The target was pantoate--beta-alanine ligase from Hyphomonas sp., possibly a single domain of the enzyme. The site was a largely nonpolar face of beta strands with an adjoining loop, and the binder was a 124-residue nanobody.

Target sequence: RRAAGAMFAALHRASVRLSQGALPSDVRPEAEAHLLRSGFRSVDYVALVDQDTLAALPDDAPIPPGTARLLGAAWLGRTRLIDNLSVTR

Starting nanobody: QVQLVESGGGLVQPGGSLRLSCAASGFTSDDDAMGWFRQDPGKEREFVAALVLVGDLPAYADSVKGRFTISRDNAKNTLYLQMNNPKPEDTAVYYCARKPGFYYPLTSSDYVYWGQGTQVTVSS

This is the structural model for those sequences.
Amino acid sequence: RRAAGAMFAALHRASVRLSQGALPSDVRPEAEAHLLRSGFRSVDYVALVDQDTLAALPDDAPIPPGTARLLGAAWLGRTRLIDNLSVTR
Amino acid sequence: QVQLVESGGGLVQPGGSLRLSCAASGFTSDDDAMGWFRQDPGKEREFVAALVLVGDLPAYADSVKGRFTISRDNAKNTLYLQMNNPKPEDTAVYYCARKPGFYYPLTSSDYVYWGQGTQVTVSS
């Protein structure tokens, strides 16, 4: 099944949008919708933290210059899949 | 029943090394953060290092960056703090702690579960 690759694809697309200045408040729902369309039955979170402090980044501003971490968790049937990747702006 | 148990504290020479361990039992969430805090009597607990368990993402206080390393062994449910090149100012009681969720792992008041603490003394 290709659904595990869909987690990475959704997070990667979100990371590209965030790196280009899109707001987390726009990007997270897009990523969640991407996951649901890909066959995940529910999404626990798509979350964005500062790479160094791990503090939550605000939704209402583009990510600051530097490195952030994007994390996702969602259910594929009875399996919870988790992935993360860096986002640099 | 959840539990955090520290071990590995003791006396260490400046420039030496010491590894603290924190055995975690009874926890079921992969989304937690775990951390090491330290405290002198009468003072607030000071953040030392944290690990967001999803992805093993570390954060460090500036005073320990490059000297201390936080890590874990999933198979043993154990969190570690490797203390290289300790200095006398690192002398403190070190606490292992765990919080639900991975946000704000640097803030001691957000941590729900705490170990008993282990004394580290760096001689001069």

Residues are numbered sequentially along each chain, not by an antibody scheme. The target's strands supplied Tyr45, Ala47, Val49, Arg69, Leu71, Gly72, Ala73, Arg80, Ile82, Asp83 and Asn84, and its loop supplied Gln51, Asp52, Thr53, Leu54 and Ala56. All structures and all shifts in binding were computed, and none was checked by experiment. Every change below was in the nanobody.

The first design combined Y104F and P105M in CDR3. Tyr104 had rested against the target's Ala55 and Ala56, and Pro105 against its Leu54. The pair was predicted to reduce affinity. The variant could not be placed reliably on the target, and the starting design was kept. Losing proline's rigidity may have loosened the loop, though the missing tyrosine hydroxyl could also have mattered.

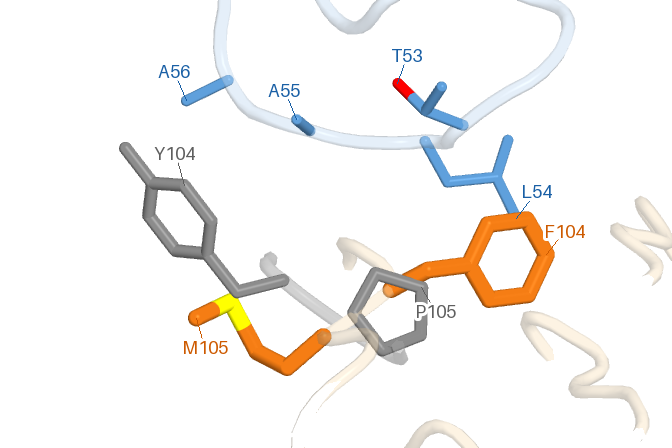
Y104F and P105M laid onto the earlier pose near target Thr53, Leu54, Ala55 and Ala56, with old side chains gray, new ones orange and target residues blue. In every panel, a dashed line is a polar contact in that particular model; the description keeps to bonds found in a majority of the models.

P58L altered a CDR2 proline that only grazed the target's Gln51, Asp52 and Leu54. Predicted affinity was similar to that of the starting design. Leucine grazed the same residues, while the binder's Leu106 lost contact with target Thr53. Position 58 seemed too peripheral for extra bulk to help, and the change was not kept.

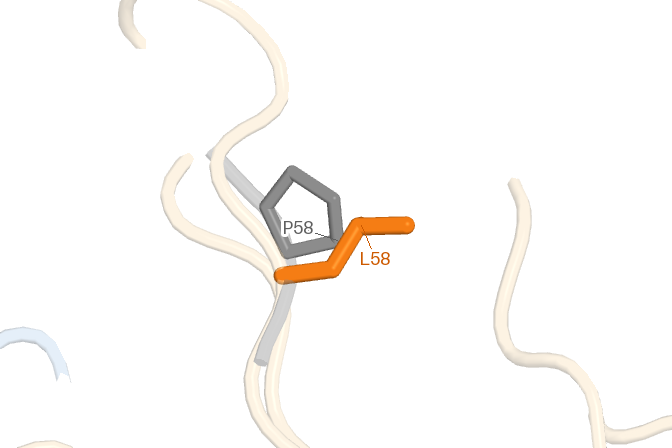
P58L, with no target residue close enough to be drawn.

L57Q and A59R came next, both in CDR2. Leu57 had lain against the target's Leu54 and Arg69, and Ala59 against the same Leu54. The computed outcome was negative for binding. No dependable binding mode emerged, and both were dropped. Polar groups probably made poor replacements for the nonpolar cover around the target's leucine, and arginine may have been too large.

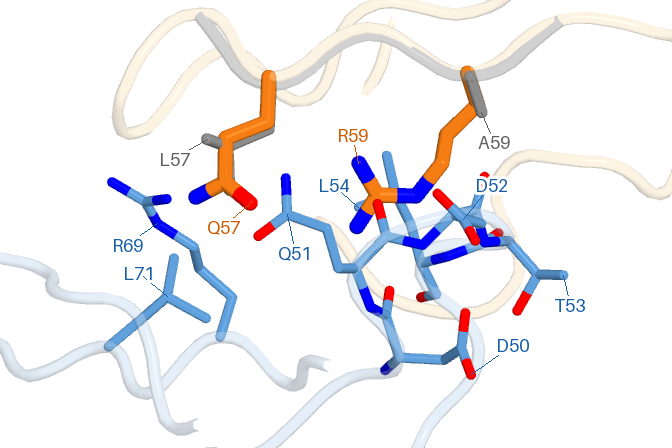
L57Q and A59R laid onto the earlier pose near target Asp52, Thr53, Leu54, Arg69 and Leu71.

F102S was paired with P105L in CDR3. Phe102 had covered the target's Tyr45, Ala47 and Val49, while Pro105 met its Leu54. The modelled association was weaker than in the starting design. The variant's position was uncertain, and it was set aside. Serine could hardly fill the space of an aromatic ring, although the loss of proline may have contributed.

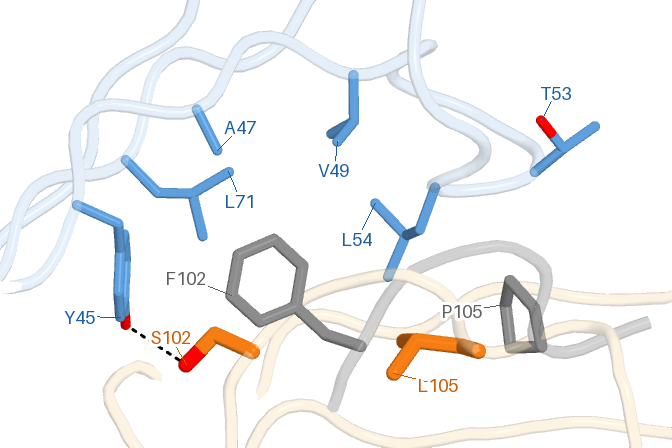
F102S and P105L with target Tyr45, Ala47, Val49, Thr53, Leu54 and Leu71.

Another design brought together V54I, P58T, F102W and L106R. The binder's Val54 had touched target Leu71 and Ile82, Pro58 had skimmed the target loop, Phe102 had covered Tyr45, Ala47 and Val49, and Leu106 had met Thr53. As a result of these changes, predicted affinity increased, and this became the best design so far.

Trp102 kept the phenylalanine's partners and also reached target Ala56 and Leu71. Ile54 and Thr58 kept their predecessors' contacts, while Arg106 only brushed Thr53. Elsewhere in the binder, Asp30 settled against target Ile82, Val52 eased away from target Leu54, and Tyr103 left target Val49 and Ala56. The broader tryptophan ring was a plausible source of the gain, but no change was tested alone.

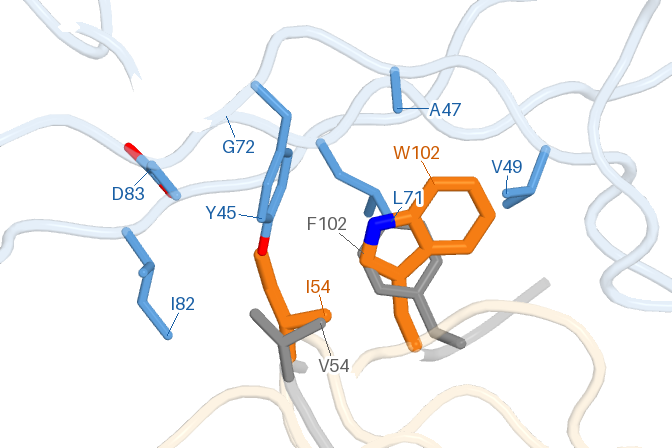
F102W and V54I with target Tyr45, Ala47, Val49, Leu71 and Ile82.

D30L, D31V, A59N and P105M spanned all three CDRs. In CDR1, both aspartates had formed salt bridges with target Arg80, with Asp30 also touching Ile82 and Asp31 hydrogen-bonding to Tyr45. Ala59 had met target Thr53 and Leu54, and Pro105 that same leucine. Predicted binding was greatly diminished. No credible complex was found, and the set was discarded. Removing both charges while disturbing the cover on target Leu54 offered several possible causes.

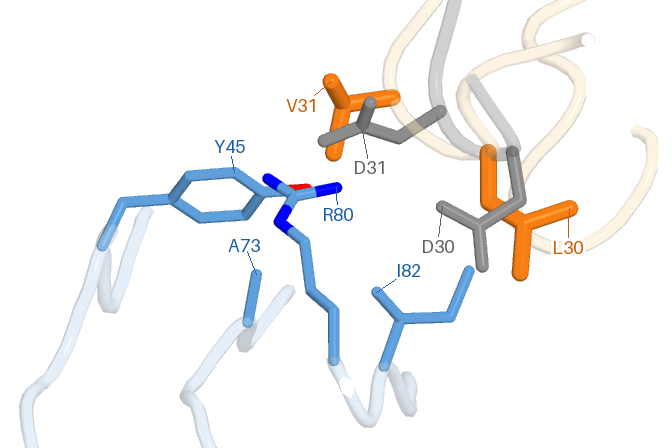
D30L and D31V laid onto the earlier pose near target Tyr45, Ala73, Arg80 and Ile82.

D30E, D31L, I54L and L57N were tried together. The aspartates had paired with target Arg80, and Asp31 also with Tyr45. Ile54 had sat against target Leu71 and Ile82, and Leu57 against target Leu54 and Arg69. The combination was predicted to be strongly affinity-reducing. It yielded no trustworthy pose and was dropped. Glutamate preserved the charge at 30, but leucine could not reproduce the polar bonds at 31, and the CDR2 changes may have spoiled the nonpolar fit.

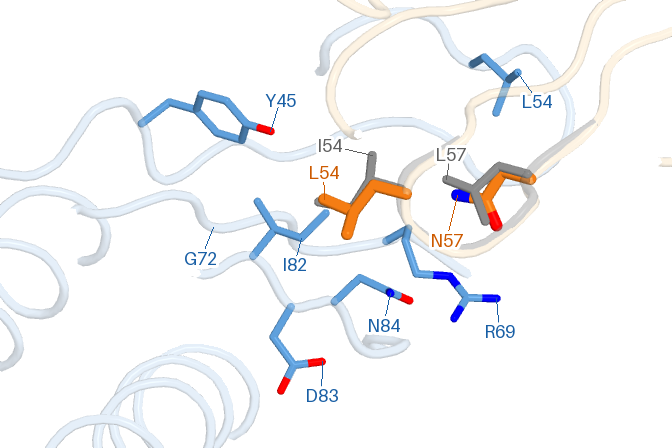
L57N and I54L laid onto the earlier pose near target Leu54, Arg69, Ile82, Asp83 and Asn84.

D30N and L57V changed the aspartate beside target Arg80 and Ile82 and the leucine lying against target Leu54 and Arg69. Predicted affinity was far lower than for the best design so far. The interface could not be modelled with confidence, and neither change was kept. Valine may have been too short to reach across the site, though the lost charge at 30 could not be excluded.

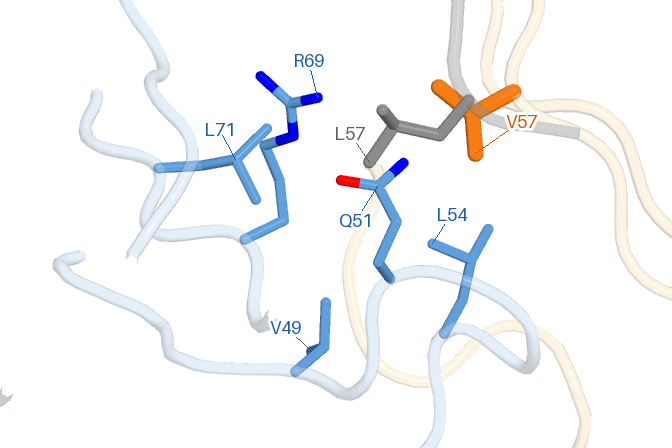
L57V with target Val49, Gln51, Leu54, Arg69 and Leu71.

W102N, on its own, replaced the ring spanning the target's Tyr45, Ala47, Val49, Ala56 and Leu71. The computed result was unfavorable for binding. The variant had no well-defined placement, so tryptophan stayed. As with the earlier serine, a small polar side chain probably left this nonpolar patch uncovered.

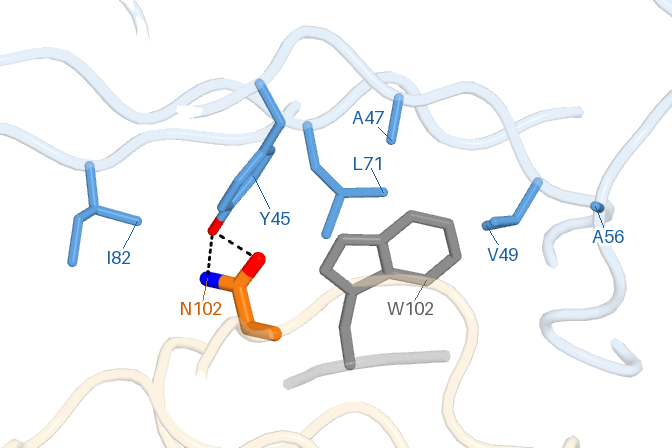
W102N with target Tyr45, Ala47, Val49, Ala56 and Leu71.

D30L returned, this time with Y104G. Asp30 had bridged to target Arg80 and touched Ile82, while Tyr104 by then had no lasting contact with the target. The modelled association was much stronger, making this the best design so far. Leu30 only brushed Ile82 and Gly104 made no stable contact, so the contacts did not explain the gain. Glycine may have let CDR3 settle more favorably, but the changes were not separated. The salt bridge from position 30 was evidently dispensable in this setting.

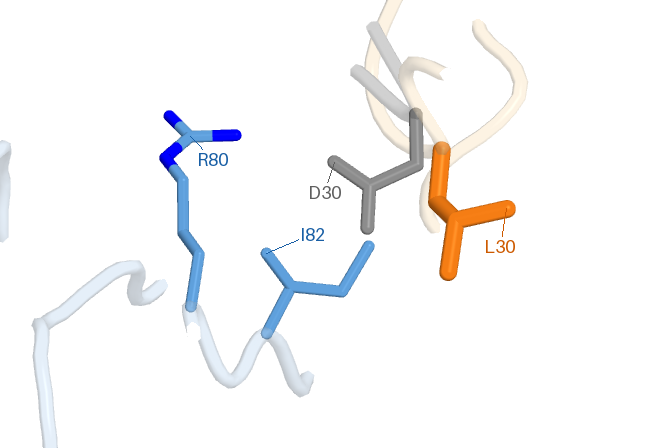
D30L with target Arg80 and Ile82.

The next design carried S29Q in CDR1 and I54L, G55Y and L57V in CDR2. Ser29 had made no persistent contact. Ile54 had met target Leu71, Ile82 and Asp83, Gly55 had skimmed Arg69 and Asn84, and Leu57 had lain against target Leu54 and Arg69. Predicted affinity decreased sharply. No reliable pose was obtained, and all were dropped. Tyrosine may have crowded the space left by glycine, and I54L and L57V had each appeared in an earlier unfavorable combination.

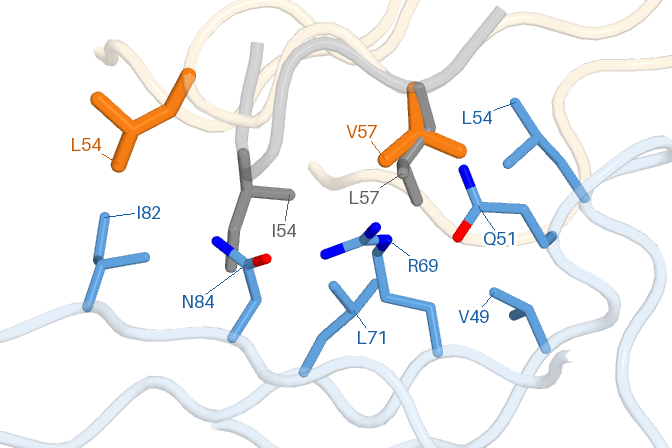
I54L and L57V with target Leu54, Arg69, Leu71, Ile82 and Asn84.

D31H was combined with T58L. Asp31 had bonded to target Tyr45 and Arg80, whereas Thr58 only grazed the target loop. Binding was predicted to be severely diminished. The variant could not be positioned with any certainty and was not kept. Leucine at 58 had been neutral in the starting design, so suspicion fell on histidine, which lacks the negative charge needed to pair with arginine.

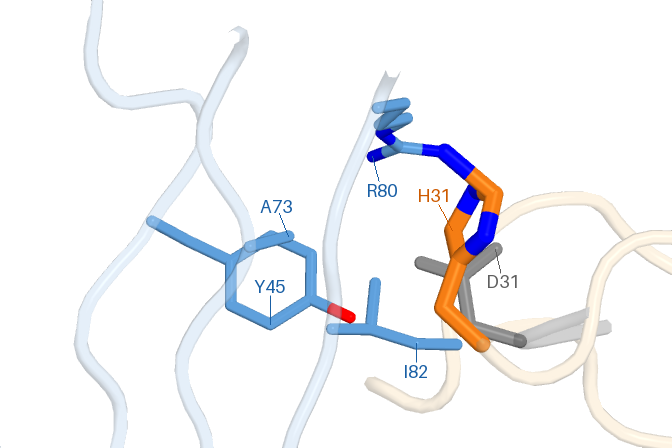
D31H with target Tyr45, Ala73, Arg80 and Ile82.

Y103F removed the hydroxyl from a CDR3 tyrosine that no longer had a steady partner on the target. It was classed as affinity-reducing in the prediction. Phe103 lightly touched target Ala56, which did not account for the loss. The hydroxyl may have helped support the binder's own loop, and tyrosine was retained.

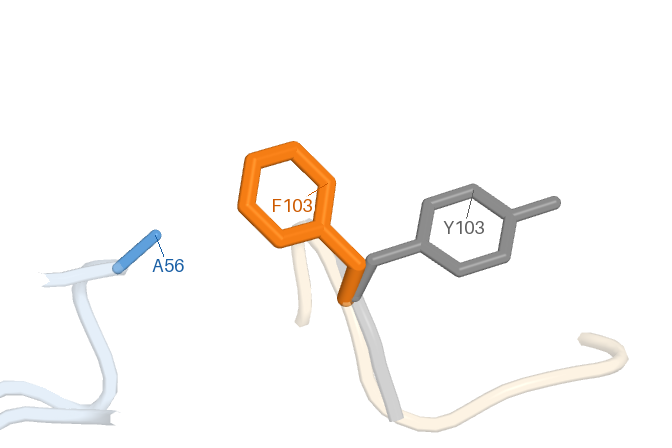
Y103F with target Ala56.

V52L lengthened a CDR2 side chain that only just reached target Leu54. Predicted affinity was far higher, and this became the best design so far. Leu52 now sat firmly against the target's leucine, although the binder's Ile54 lost its contact with target Ile82. Because the change stood alone, the gain belonged to it, probably because the extra carbon closed a nonpolar gap.

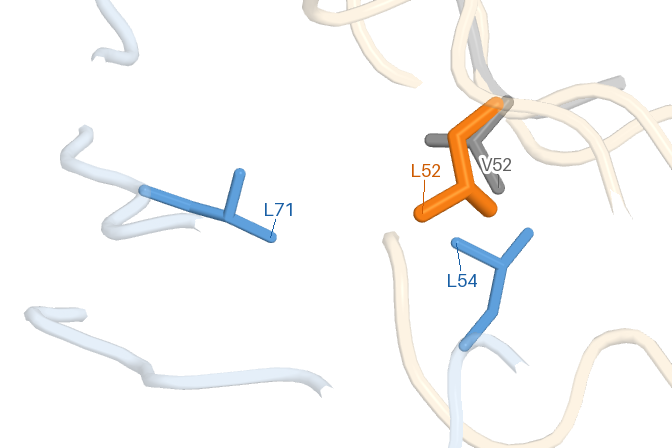
V52L with target Leu54 and Leu71.

K99L and W102F both lay in CDR3. Lys99 had no consistent target contact, and Trp102 had covered target Tyr45, Ala47, Val49, Ala56 and Leu71. The computed effect on binding was negative. Leu99 likewise made no steady contact, and Phe102 kept the tryptophan's partners except Ala56. The binder's Tyr103 took up that contact and its Asp31 pressed against target Tyr45. The smaller ring may have covered the patch less well, though K99L could have contributed, and neither was kept.

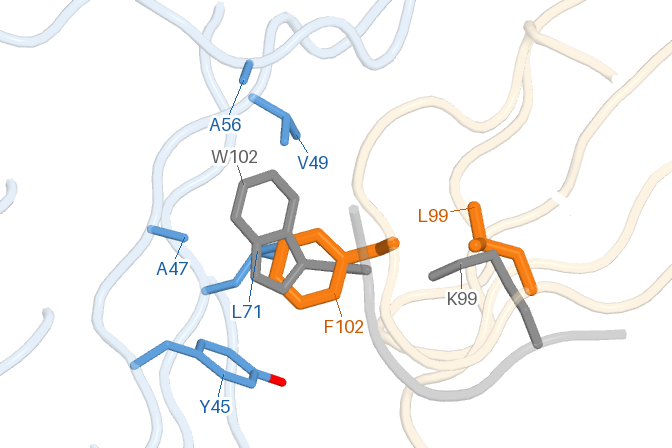
K99L and W102F with target Tyr45, Ala47, Val49, Ala56 and Leu71.

L30I, L52V, L57G and T58R were made together. Leu30 had brushed target Ile82, and Thr58 the target loop. Leu52 and Leu57 had both rested against target Leu54, with Leu57 also meeting Arg69. The modelled association was much weaker than in the best design so far. No convincing complex emerged, and the changes were dropped. Shortening both CDR2 leucines probably stripped away much of the cover on target Leu54.

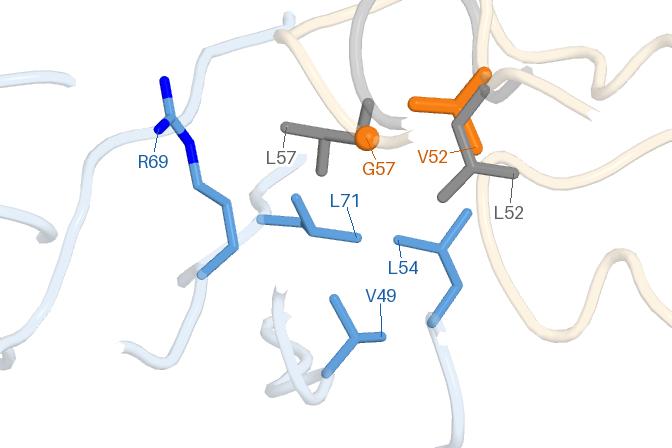
L57G and L52V laid onto the earlier pose near target Val49, Leu54, Arg69 and Leu71.

The best design overall was the one completed by V52L. It carried D30L, V52L, V54I, P58T, F102W, Y104G and L106R, had a confidently modelled interface, and was predicted to bind far better than the start.

Final nanobody: QVQLVESGGGLVQPGGSLRLSCAASGFTSLDDAMGWFRQDPGKEREFVAALLLIGDLTAYADSVKGRFTISRDNAKNTLYLQMNNPKPEDTAVYYCARKPGWYGPRTSSDYVYWGQGTQVTVSS

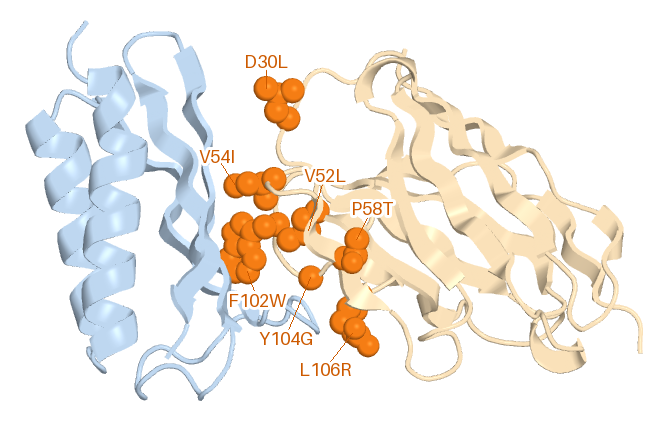
The whole final complex, with the target pale blue, the binder pale orange and side chains that differ from the start as orange spheres.

For this target, the predictions favored a close nonpolar fit with a polar anchor at its edge. Binder position 102 suited a large aromatic, with tryptophan spanning target Tyr45, Ala47, Val49, Ala56 and Leu71. Target Leu54 was best enclosed by the binder's Leu52, Leu57, Ala59 and Pro105, with the clearest evidence for leucine over valine at 52. Isoleucine at binder position 54 lay against target Leu71, Asp83 and Asn84, and Asp31 supplied the anchor to target Tyr45 and Arg80. Leu30 and Gly104 were favored as a pair, while position 58 tolerated proline, leucine or threonine.

The predictions argued against small polar residues at 102 and against removing the hydroxyl of Tyr103. They also disfavored losing the charge at 31, shortening Leu57 or making it polar, putting leucine at 54, and replacing Ala59 or Pro105, although those changes were only ever tried alongside others.